Biochemist: The target is a Chloroflexota bacterium protein with a fluoroacetyl-CoA-specific thioesterase-like domain. The site spans a helix, neighbouring strands and their loops, and the binder is an antibody Fv.

Target: MIGLMEITSHRSVERLLPEGHTTVGYEVHVRHLAPTAPGATIEVTTRLTEVKGNKLYFDVECREGDKLLGSGIHKRAIVPADF

Starting Fv: VH: QVQLVQSGAEVKKPGSSVKVSCKASGGTSNVFLIGWVRQAPGQGLEWVGSVIMMFNKANYARKFQGRVTITADKSSNIAYMELTSLRFEDTAVYYCARLALGYRLSPRPVILLYLDVWGQGTTVTVSS VL: QSALTQPPSASGSPGQSVTISCTGTYNDGVNLDAVSWYQQHAGKVPKLMIFEVSKRASGVPDRFSGSKSGNTASLTVSGLQAEDEADYYCSSVTDRVGTLVFGGGTKLTVL

Predicted structure:
Amino acid sequence: MIGLMEITSHRSVERLLPEGHTTVGYEVHVRHLAPTAPGATIEVTTRLTEVKGNKLYFDVECREGDKLLGSGIHKRAIVPADF
Amino acid sequence: QVQLVQSGAEVKKPGSSVKVSCKASGGTSNVFLIGWVRQAPGQGLEWVGSVIMMFNKANYARKFQGRVTITADKSSNIAYMELTSLRFEDTAVYYCARLALGYRLSPRPVILLYLDVWGQGTTVTVSS
Amino acid sequence: QSALTQPPSASGSPGQSVTISCTGTYNDGVNLDAVSWYQQHAGKVPKLMIFEVSKRASGVPDRFSGSKSGNTASLTVSGLQAEDEADYYCSSVTDRVGTLVFGGGTKLTVL
């Protein structure tokens, strides 16, 4: 769950960034609200909610249909790609 | 609350250019993306392009490629749209708006973009 | 023409429900999972009503709902009121990074 939230947040901005830039995650605050069954189809969504300098703040969620499996916040920093 | 305030109405001659400003103010967060939309009299909404404020990096609709320049000054939180070689059909209201960003990885990857805060619009009239 | 097709007009009487369609004309370029809907009263600024297919923007009455089936997104206005008379635009993402496309708009008349 958390790994997919980080990948989703990373991909959300990656194609928008100028060449030679990427993001690195530095904070995750997520609540696990329900277990995930093996083979379940899940939906992982992130939304950019706040930008302060080079810091990007995301709301993150994971769902199985209408069932919320987890949610929280994730923080990433924009850095040069050779960081 | 984030607010977008645009520069005033302009009357321009064919062949000239116009530069519209859009200042973001309020809120506790920097604006990440500004989009530009135009609407000719009696017509629908038309996408012009967008800018990433912190990098001054723009993307343009194909129709406007080569005639439009969208820029940003992150220190003042002002975005600009300049349209050159003006024609009568460029007469329109030009809006800036904050472009909210989300992403869904599964079941299928999709970028989520929508315009959640709009400027008041800038009327540009191209007249001889 | 636009990659998103809307009917040019729709109408209903007060208290009725009206549905406005938004159909993708080119599947590979437009993803209706990102569809949003905007309301514009005559002479006014557009206002976000629905995003991500079915989520209501803050302050939007629950009589406005959104859905998607196949290659068509829909905006439904239930309990129709006089102030709902406006132009409605759908929009979604394309394959071009950081770009949107709009439908042609639907003029909703309250009879």
């Amino acid at each position: 769950m958390i790994g997919l939230m980080e990948i989703t947040s990373h991909r959300s901005v990656e194609r928008l960034l100028p060449e030679g830039h990427t993001t690195v995650g530095y904070e995750v605050h997520v609540r696990h609200l329900a277990p995930t069954a093996p083979g379940a189809t899940i939906e992982v969504t992130t939304r950019l909610t706040e930008v302060k300098g080079n810091k990007l703040y995301f709301d993150v969620e994971c769902r199985e249909g209408d069932k919320l499996l987890g949610s929280g916040i994730h923080k990433r920093a924009i850095v040069p790609a050779d960081f | 609350q984030v607010q977008l305030v645009q520069s005033g109405a302009e009357v321009k001659k064919p062949g000239s250019s116009v530069k519209v400003s859009c200042k973001a103010s309020g809120g506790t967060s920097n604006v990440f993306l500004i989009g530009w939309v135009r609407q000719a009299p009696g017509q629908g909404l038309e996408w012009v392009g967008s800018v990433i404020m912190m990098f001054n990096k723009a993307n343009y609709a194909r129709k406007f490629q080569g005639r439009v320049t969208i820029t940003a000054d992150k220190s003042s939180n002002i975005a600009y749209m300049e349209l050159t070689s003006l024609r009568f059909e460029d007469t329109a209201v030009y809006y800036c708006a904050r472009l909210a960003l989300g992403y869904r990885l599964s079941p299928r990857p999709v970028i989520l973009l929508y315009l959640d805060v709009w400027g008041q619009g800038t009327t540009v009239t191209v007249s001889s | 023409q636009s990659a998103l097709t809307q009917p040019p007009s729709a109408s209903g009487s007060p208290g009725q429900s009206v549905t406005i369609s938004c159909t993708g004309t080119y599947n590979d370029g437009v993803n209706l999972d990102a569809v949003s809907w905007y309301q514009q009263h005559a002479g006014k600024v557009p206002k976000l009503m629905i995003f991500e297919v079915s989520k209501r923007a803050s302050g939007v009455p629950d009589r406005f709902s959104g859905s998607k089936s196949g290659n068509t997104a829909s905006l439904t206005v239930s309990g129709l009121q006089a102030e709902d008379e406006a132009d409605y635009y759908c929009s979604s993402v394309t394959d071009r990074v950081g770009t949107l496309v709009f439908g042609g708009g639907t003029k909703l008349t309250v009879l």

Structural biologist: All structures and binding outcomes here are predictions, not measurements. Numbering is sequential along each chain. Antibody residues carry VH or VL; the others are the target's.

Biochemist: What does VH F32M + Y103S + R104Y do?

Structural biologist: It gives a predicted loss against the start, our baseline. VH Met32 lacks the phenylalanine's contacts with Leu48 and Leu56, VH Ser103 gains hydrogen bonds but misses Arg11, and uncharged VH Tyr104 cannot keep the Glu43 salt bridge. Any of these could contribute.

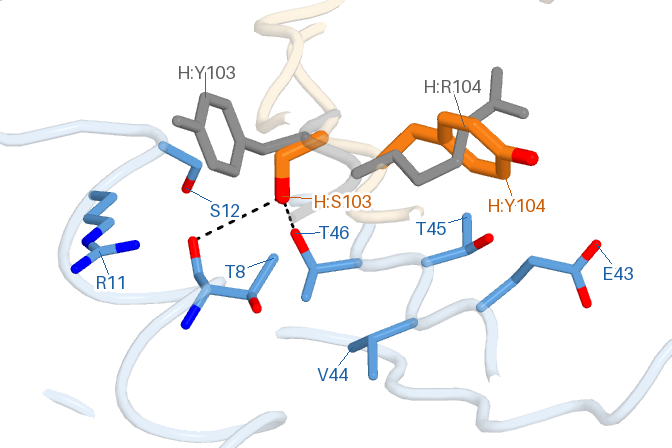
VH Y103S + R104Y, old side chains gray and new orange, with target Thr8, Arg11 and Glu43 in blue. Each close-up shows one of several predicted models, with close polar atoms joined by dashes; some don't hold up in repeat predictions, and the text doesn't count them.

Biochemist: And VH F55I + G102N with VL K55E?

Structural biologist: This mutant is less likely to bind, by the model. VH Ile55 keeps Leu17 and Pro18 but loses His21 and Ile78. That may outweigh VH Asn102 settling against Arg47 and the removal of a positive VL charge near that arginine.

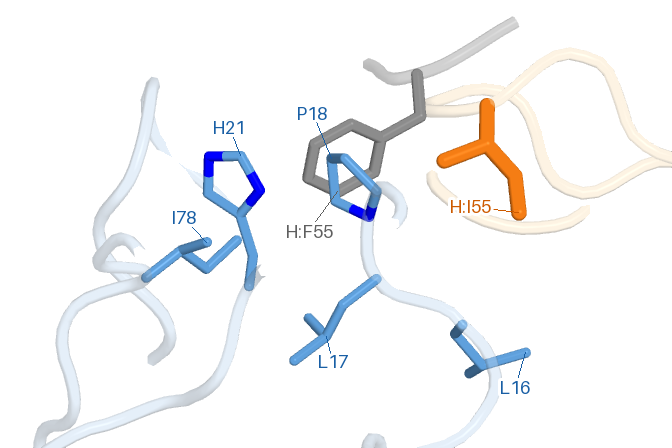
VH F55I with target Leu17, Pro18, His21 and Ile78.

Biochemist: What about VH G102Y + L105Q + S106N?

Structural biologist: A predicted loss. VH Gln105 trades leucine's packing against Thr8 and Arg11 for a hydrogen bond to Thr8. VH Tyr102 lies against Thr45 and Arg47, perhaps explaining why Arg47 loses its salt bridge with VL Glu52.

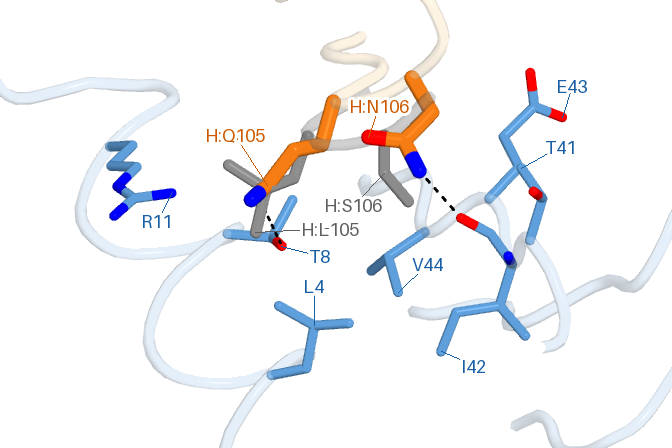
VH L105Q + S106N with target Thr8, Arg11 and Glu43.

Biochemist: VH F32E + F55Q with VL K55E?

Structural biologist: The model makes binding less likely. VH Glu32 gives up Leu48 and Leu56, while VH Gln55 bonds to the Leu16 and Leu17 backbone but leaves Pro18, His21 and Ile78. Polar groups probably suit these largely hydrophobic patches poorly.

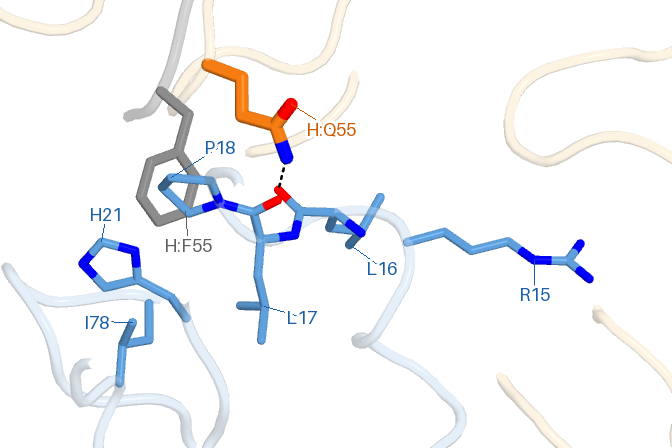
VH F55Q with target Leu16, Leu17 and Pro18.

Biochemist: How does VH S29H + F55L + Y103T fare?

Structural biologist: It shows a large predicted loss. VH His29 drops serine's hydrogen bond to the Val51 backbone, VH Leu55 retains only Pro18, and VH Thr103 misses Arg11. All three VH loops surrender contacts together.

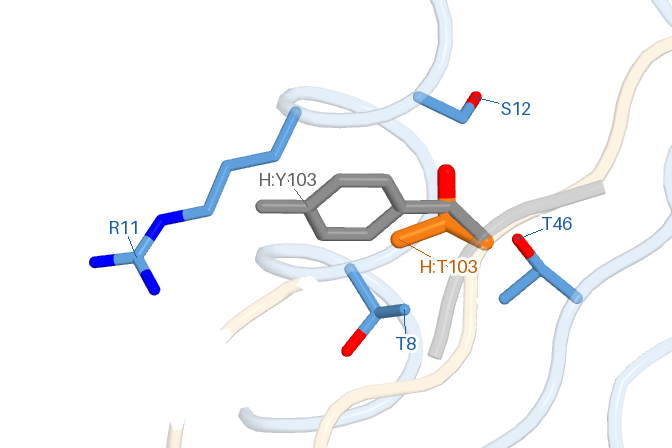
VH Y103T with target Thr8, Arg11 and Ser12.

Biochemist: And VH S29Y with VL N31D + G98L?

Structural biologist: A predicted gain, making this the baseline. VH Tyr29 gives up the Val51 hydrogen bond but extends packing from Glu50 to Lys52 and Tyr57. VL Leu98 meets Leu16, which glycine only grazes, and VL Asp31 has no lasting contact. The added packing plausibly helps, though no replacement is isolated.

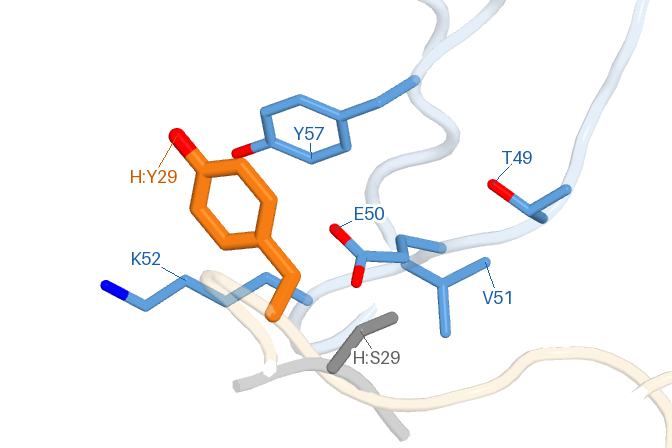
VH S29Y with target Glu50, Lys52 and Tyr57.

Biochemist: From there, VH M54I + L101H + R108G?

Structural biologist: The prediction hardly moves, so the baseline stays. VH His101 adds packing against Ser12 and Leu16, while VH Ile54 lacks methionine's reach to Leu56 and Ile78. The effects may cancel.

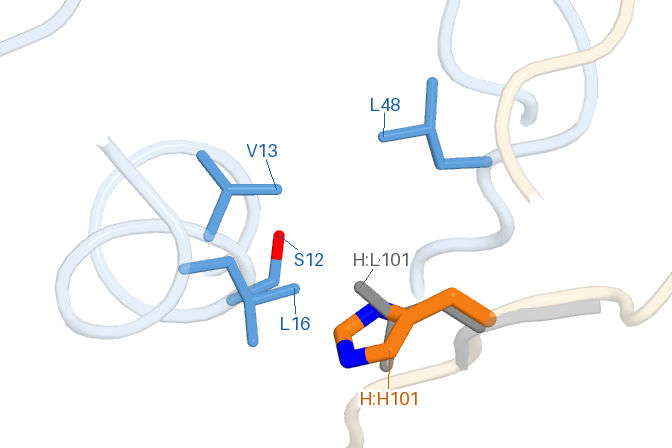
VH L101H with target Ser12, Leu16 and Leu48.

Biochemist: VH Y29S + N56D + L101Y?

Structural biologist: No clear predicted change, and it is not kept. VH Tyr101 rests against Ser12 and Leu16 and bonds to the Ser12 backbone, but returning to VH Ser29 sacrifices Tyr57, possibly offsetting that.

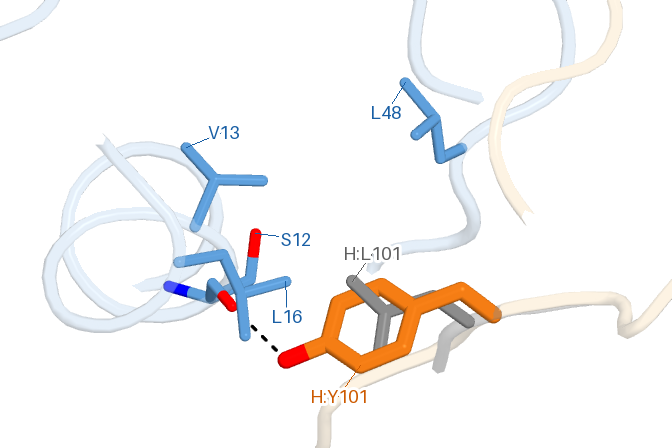
VH L101Y with target Ser12, Leu16 and Leu48.

Biochemist: What happens with VH N30S + F32L + L101N?

Structural biologist: It is much less likely to bind, by the model. VH Leu32 loses the backbone hydrogen bond with Thr49. VH Asn101 bonds to the Ser12 backbone without covering Leu16, suggesting that this bond cannot stand in for a ring.

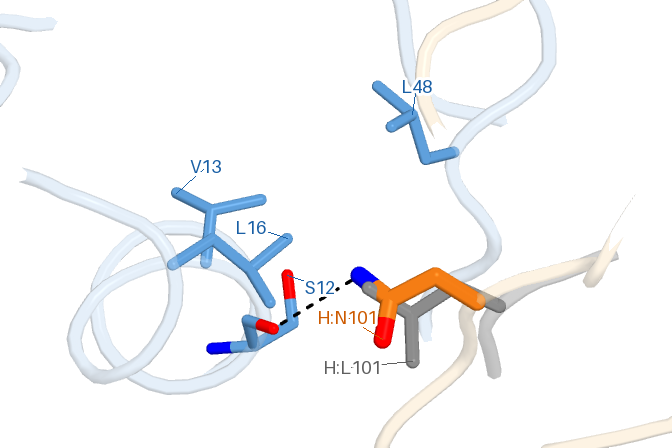
VH L101N with target Ser12, Leu16 and Leu48.

Biochemist: VH N30T + L101S with VL E52W?

Structural biologist: The predicted loss is large. VL Trp52 replaces the Arg47 salt bridge with packing. Both VH positions keep their backbone bonds, but small, polar VH Ser101 may leave the space beside the helix poorly filled.

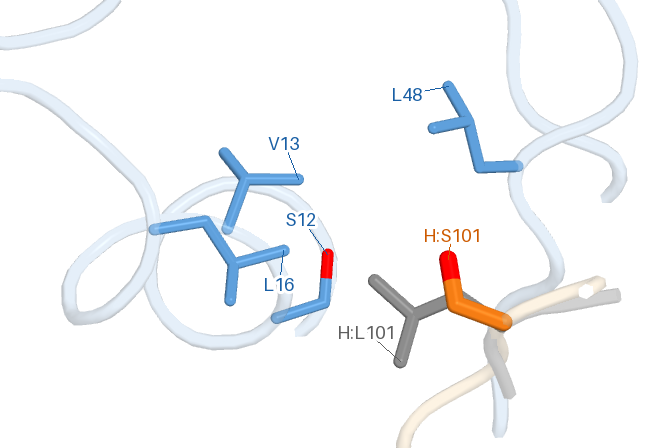
VH L101S with target Ser12, Leu16 and Leu48.

Biochemist: And VH F32Y + L101G + S106D?

Structural biologist: A large predicted loss. In the baseline these positions bond to the backbone of Thr49, Leu48 and Ile42, respectively. The mutant cannot be placed reliably on the target, so contacts cannot explain the result.

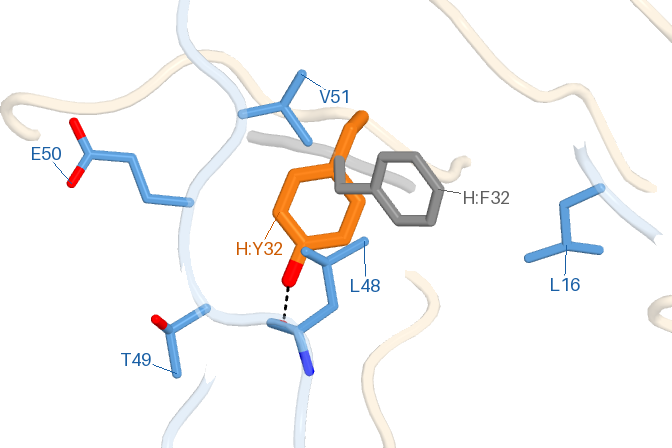
VH F32Y with target Leu48, Thr49 and Val51.

Biochemist: What of VH R98E with VL E52D + L98I?

Structural biologist: Binding becomes less likely in the model. VH Glu98 reverses the charge that pairs with Glu50, and VL Asp52, perhaps too short, loses Arg47. VL Ile98 still touches Leu16, so the missing salt bridges are likelier causes.

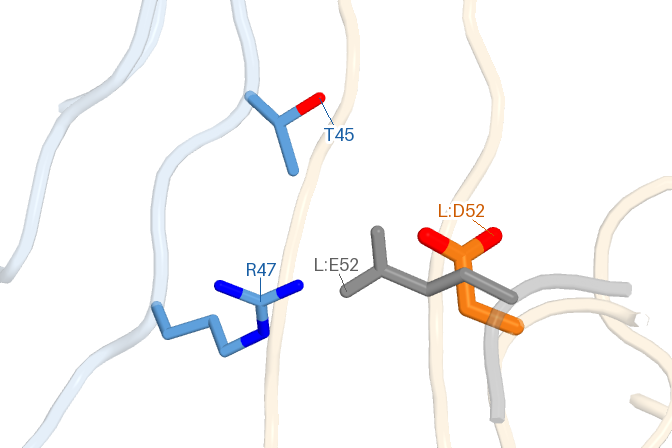
VL E52D with target Thr45 and Arg47.

Biochemist: VH Y29G + V31H + R104S?

Structural biologist: That brings a predicted loss. VH Gly29 abandons Glu50, Lys52 and Tyr57, and VH His31 finds no stable partner. VH Ser104 hydrogen-bonds to Glu43, Thr45 and the Val44 backbone, but supplies no salt bridge.

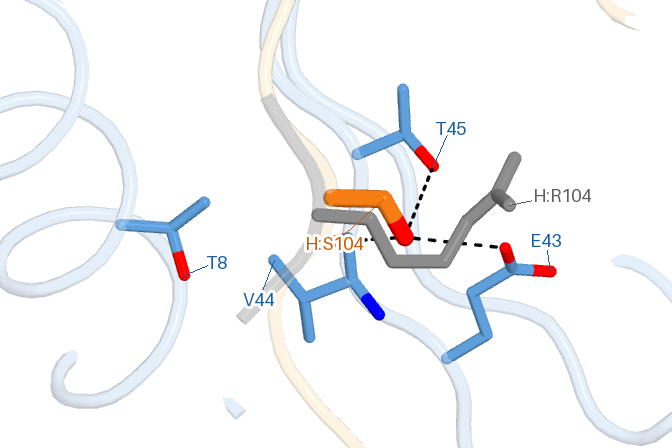
VH R104S with target Glu43, Val44 and Thr45.

Biochemist: How about VH F55L + Y103N + Y114F?

Structural biologist: By the model, it is far less likely to bind. VH Leu55 loses Leu17 and Ile78, and VH Asn103 loses Thr8 and Arg11. VH Phe114 now meets Arg47, apparently too little to make up for two missing rings.

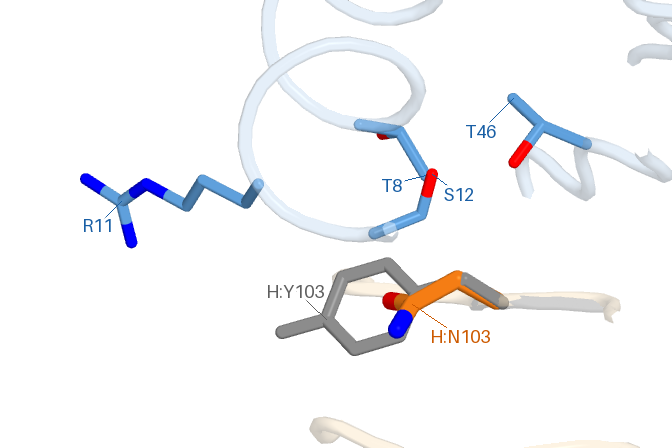
VH Y103N with target Thr8, Arg11 and Ser12.

Biochemist: And VH L101Y + R108G + V110T?

Structural biologist: This is a predicted gain and becomes the baseline. VH Tyr101 keeps the backbone pairing with Leu48, adds packing against Ser12 and Leu16, and bonds to the Ser12 backbone. The other two positions make no steady contact before or after, though they could influence loop shape.

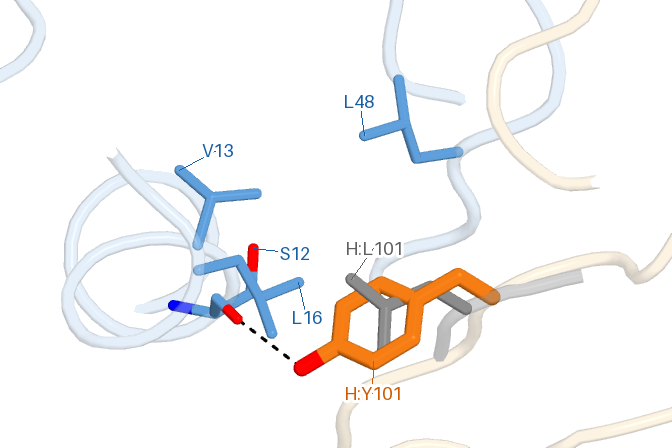
VH L101Y with target Ser12, Leu16 and Leu48.

Biochemist: VH N30R with VL F51Y + E52W?

Structural biologist: Predicted binding is about level, and the baseline stands. VH Arg30 preserves the backbone bond with Val51. VL Trp52 exchanges the salt bridge for packing against Thr45 and Arg47, so that bridge seems replaceable here, and the earlier loss involving this tryptophan may owe more to the accompanying replacements.

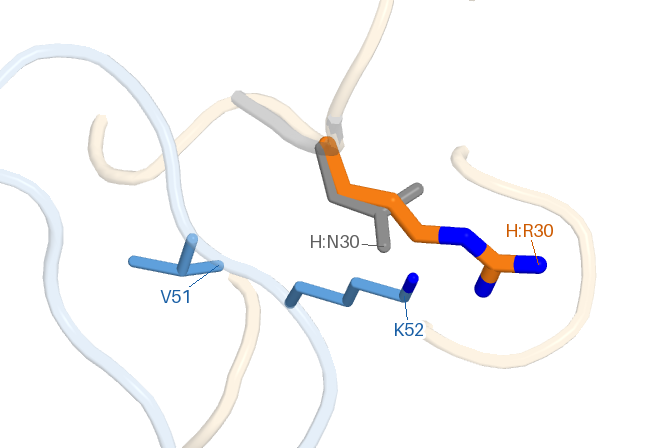
VH N30R with target Val51 and Lys52.

Biochemist: What about VH N30D + Y101I + L105F?

Structural biologist: The model shows a large loss. VH Ile101 touches Leu48 but releases Ser12 and Leu16, and VH Phe105 shifts from Thr8 to Leu4. All three positions keep their backbone pairing, so reduced contact with the helix is a plausible cause.

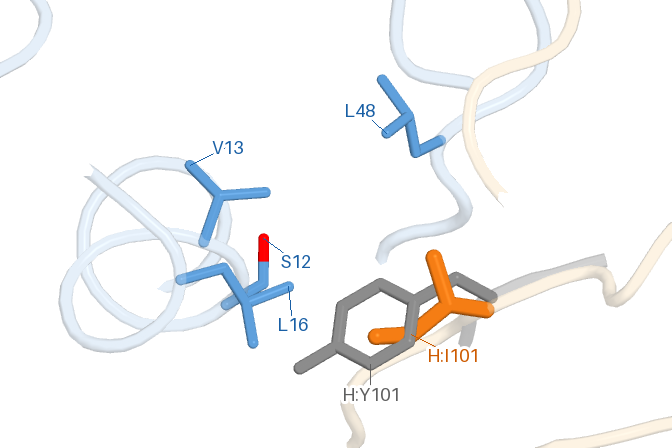
VH Y101I with target Ser12, Leu16 and Leu48.

Biochemist: Which design comes out best overall?

Structural biologist: The one carrying VH S29Y + L101Y + R108G + V110T and VL N31D + G98L. By the model it is far more likely to bind than the start, with a confidently predicted interface.

Its sequence: VH: QVQLVQSGAEVKKPGSSVKVSCKASGGTYNVFLIGWVRQAPGQGLEWVGSVIMMFNKANYARKFQGRVTITADKSSNIAYMELTSLRFEDTAVYYCARLAYGYRLSPGPTILLYLDVWGQGTTVTVSS VL: QSALTQPPSASGSPGQSVTISCTGTYNDGVDLDAVSWYQQHAGKVPKLMIFEVSKRASGVPDRFSGSKSGNTASLTVSGLQAEDEADYYCSSVTDRVLTLVFGGGTKLTVL

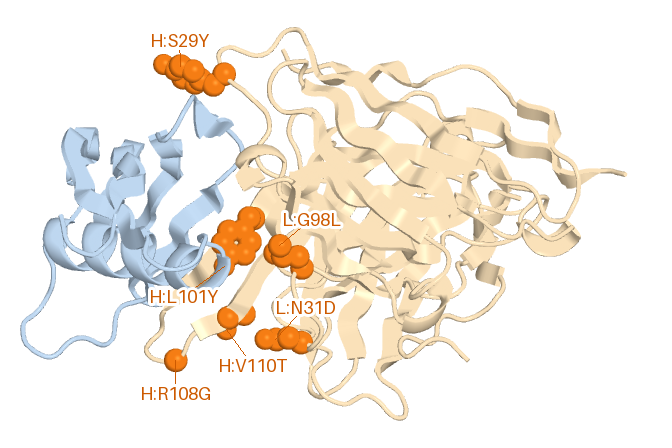
The final complex, target pale blue and binder pale orange, with side chains differing from the start as orange spheres.

Biochemist: So what does this target want from a binder?

Structural biologist: The predictions favor backbone pairing surrounded by broad side-chain packing. VH positions 101, 103 and 105 pair with Leu48, Thr46 and Val44, while VH 30 and 32 pair with Val51 and Thr49. Most of that pairing survives in many poorer mutants, so side chains appear to make the difference.

Against the helix, the favored residues are aromatic VH Tyr101 and VH Tyr103, with hydrophobic VH Leu105 and VL Leu98. VH Phe32, VH Met54 and VH Phe55 cover the nonpolar surface around Leu17, Leu48, Val51 and Ile78, and VH Tyr29 reaches Tyr57. VH Arg104 complements Glu43, while Arg47 accepts glutamate or, in one setting, tryptophan at VL 52.

Because the replacements come in groups, each preference is an inference. Still, the predictions argue against removing the rings at VH 32, 55 or 103, putting small residues or isoleucine at VH 101, and giving up the positive charges facing Glu43 and Glu50.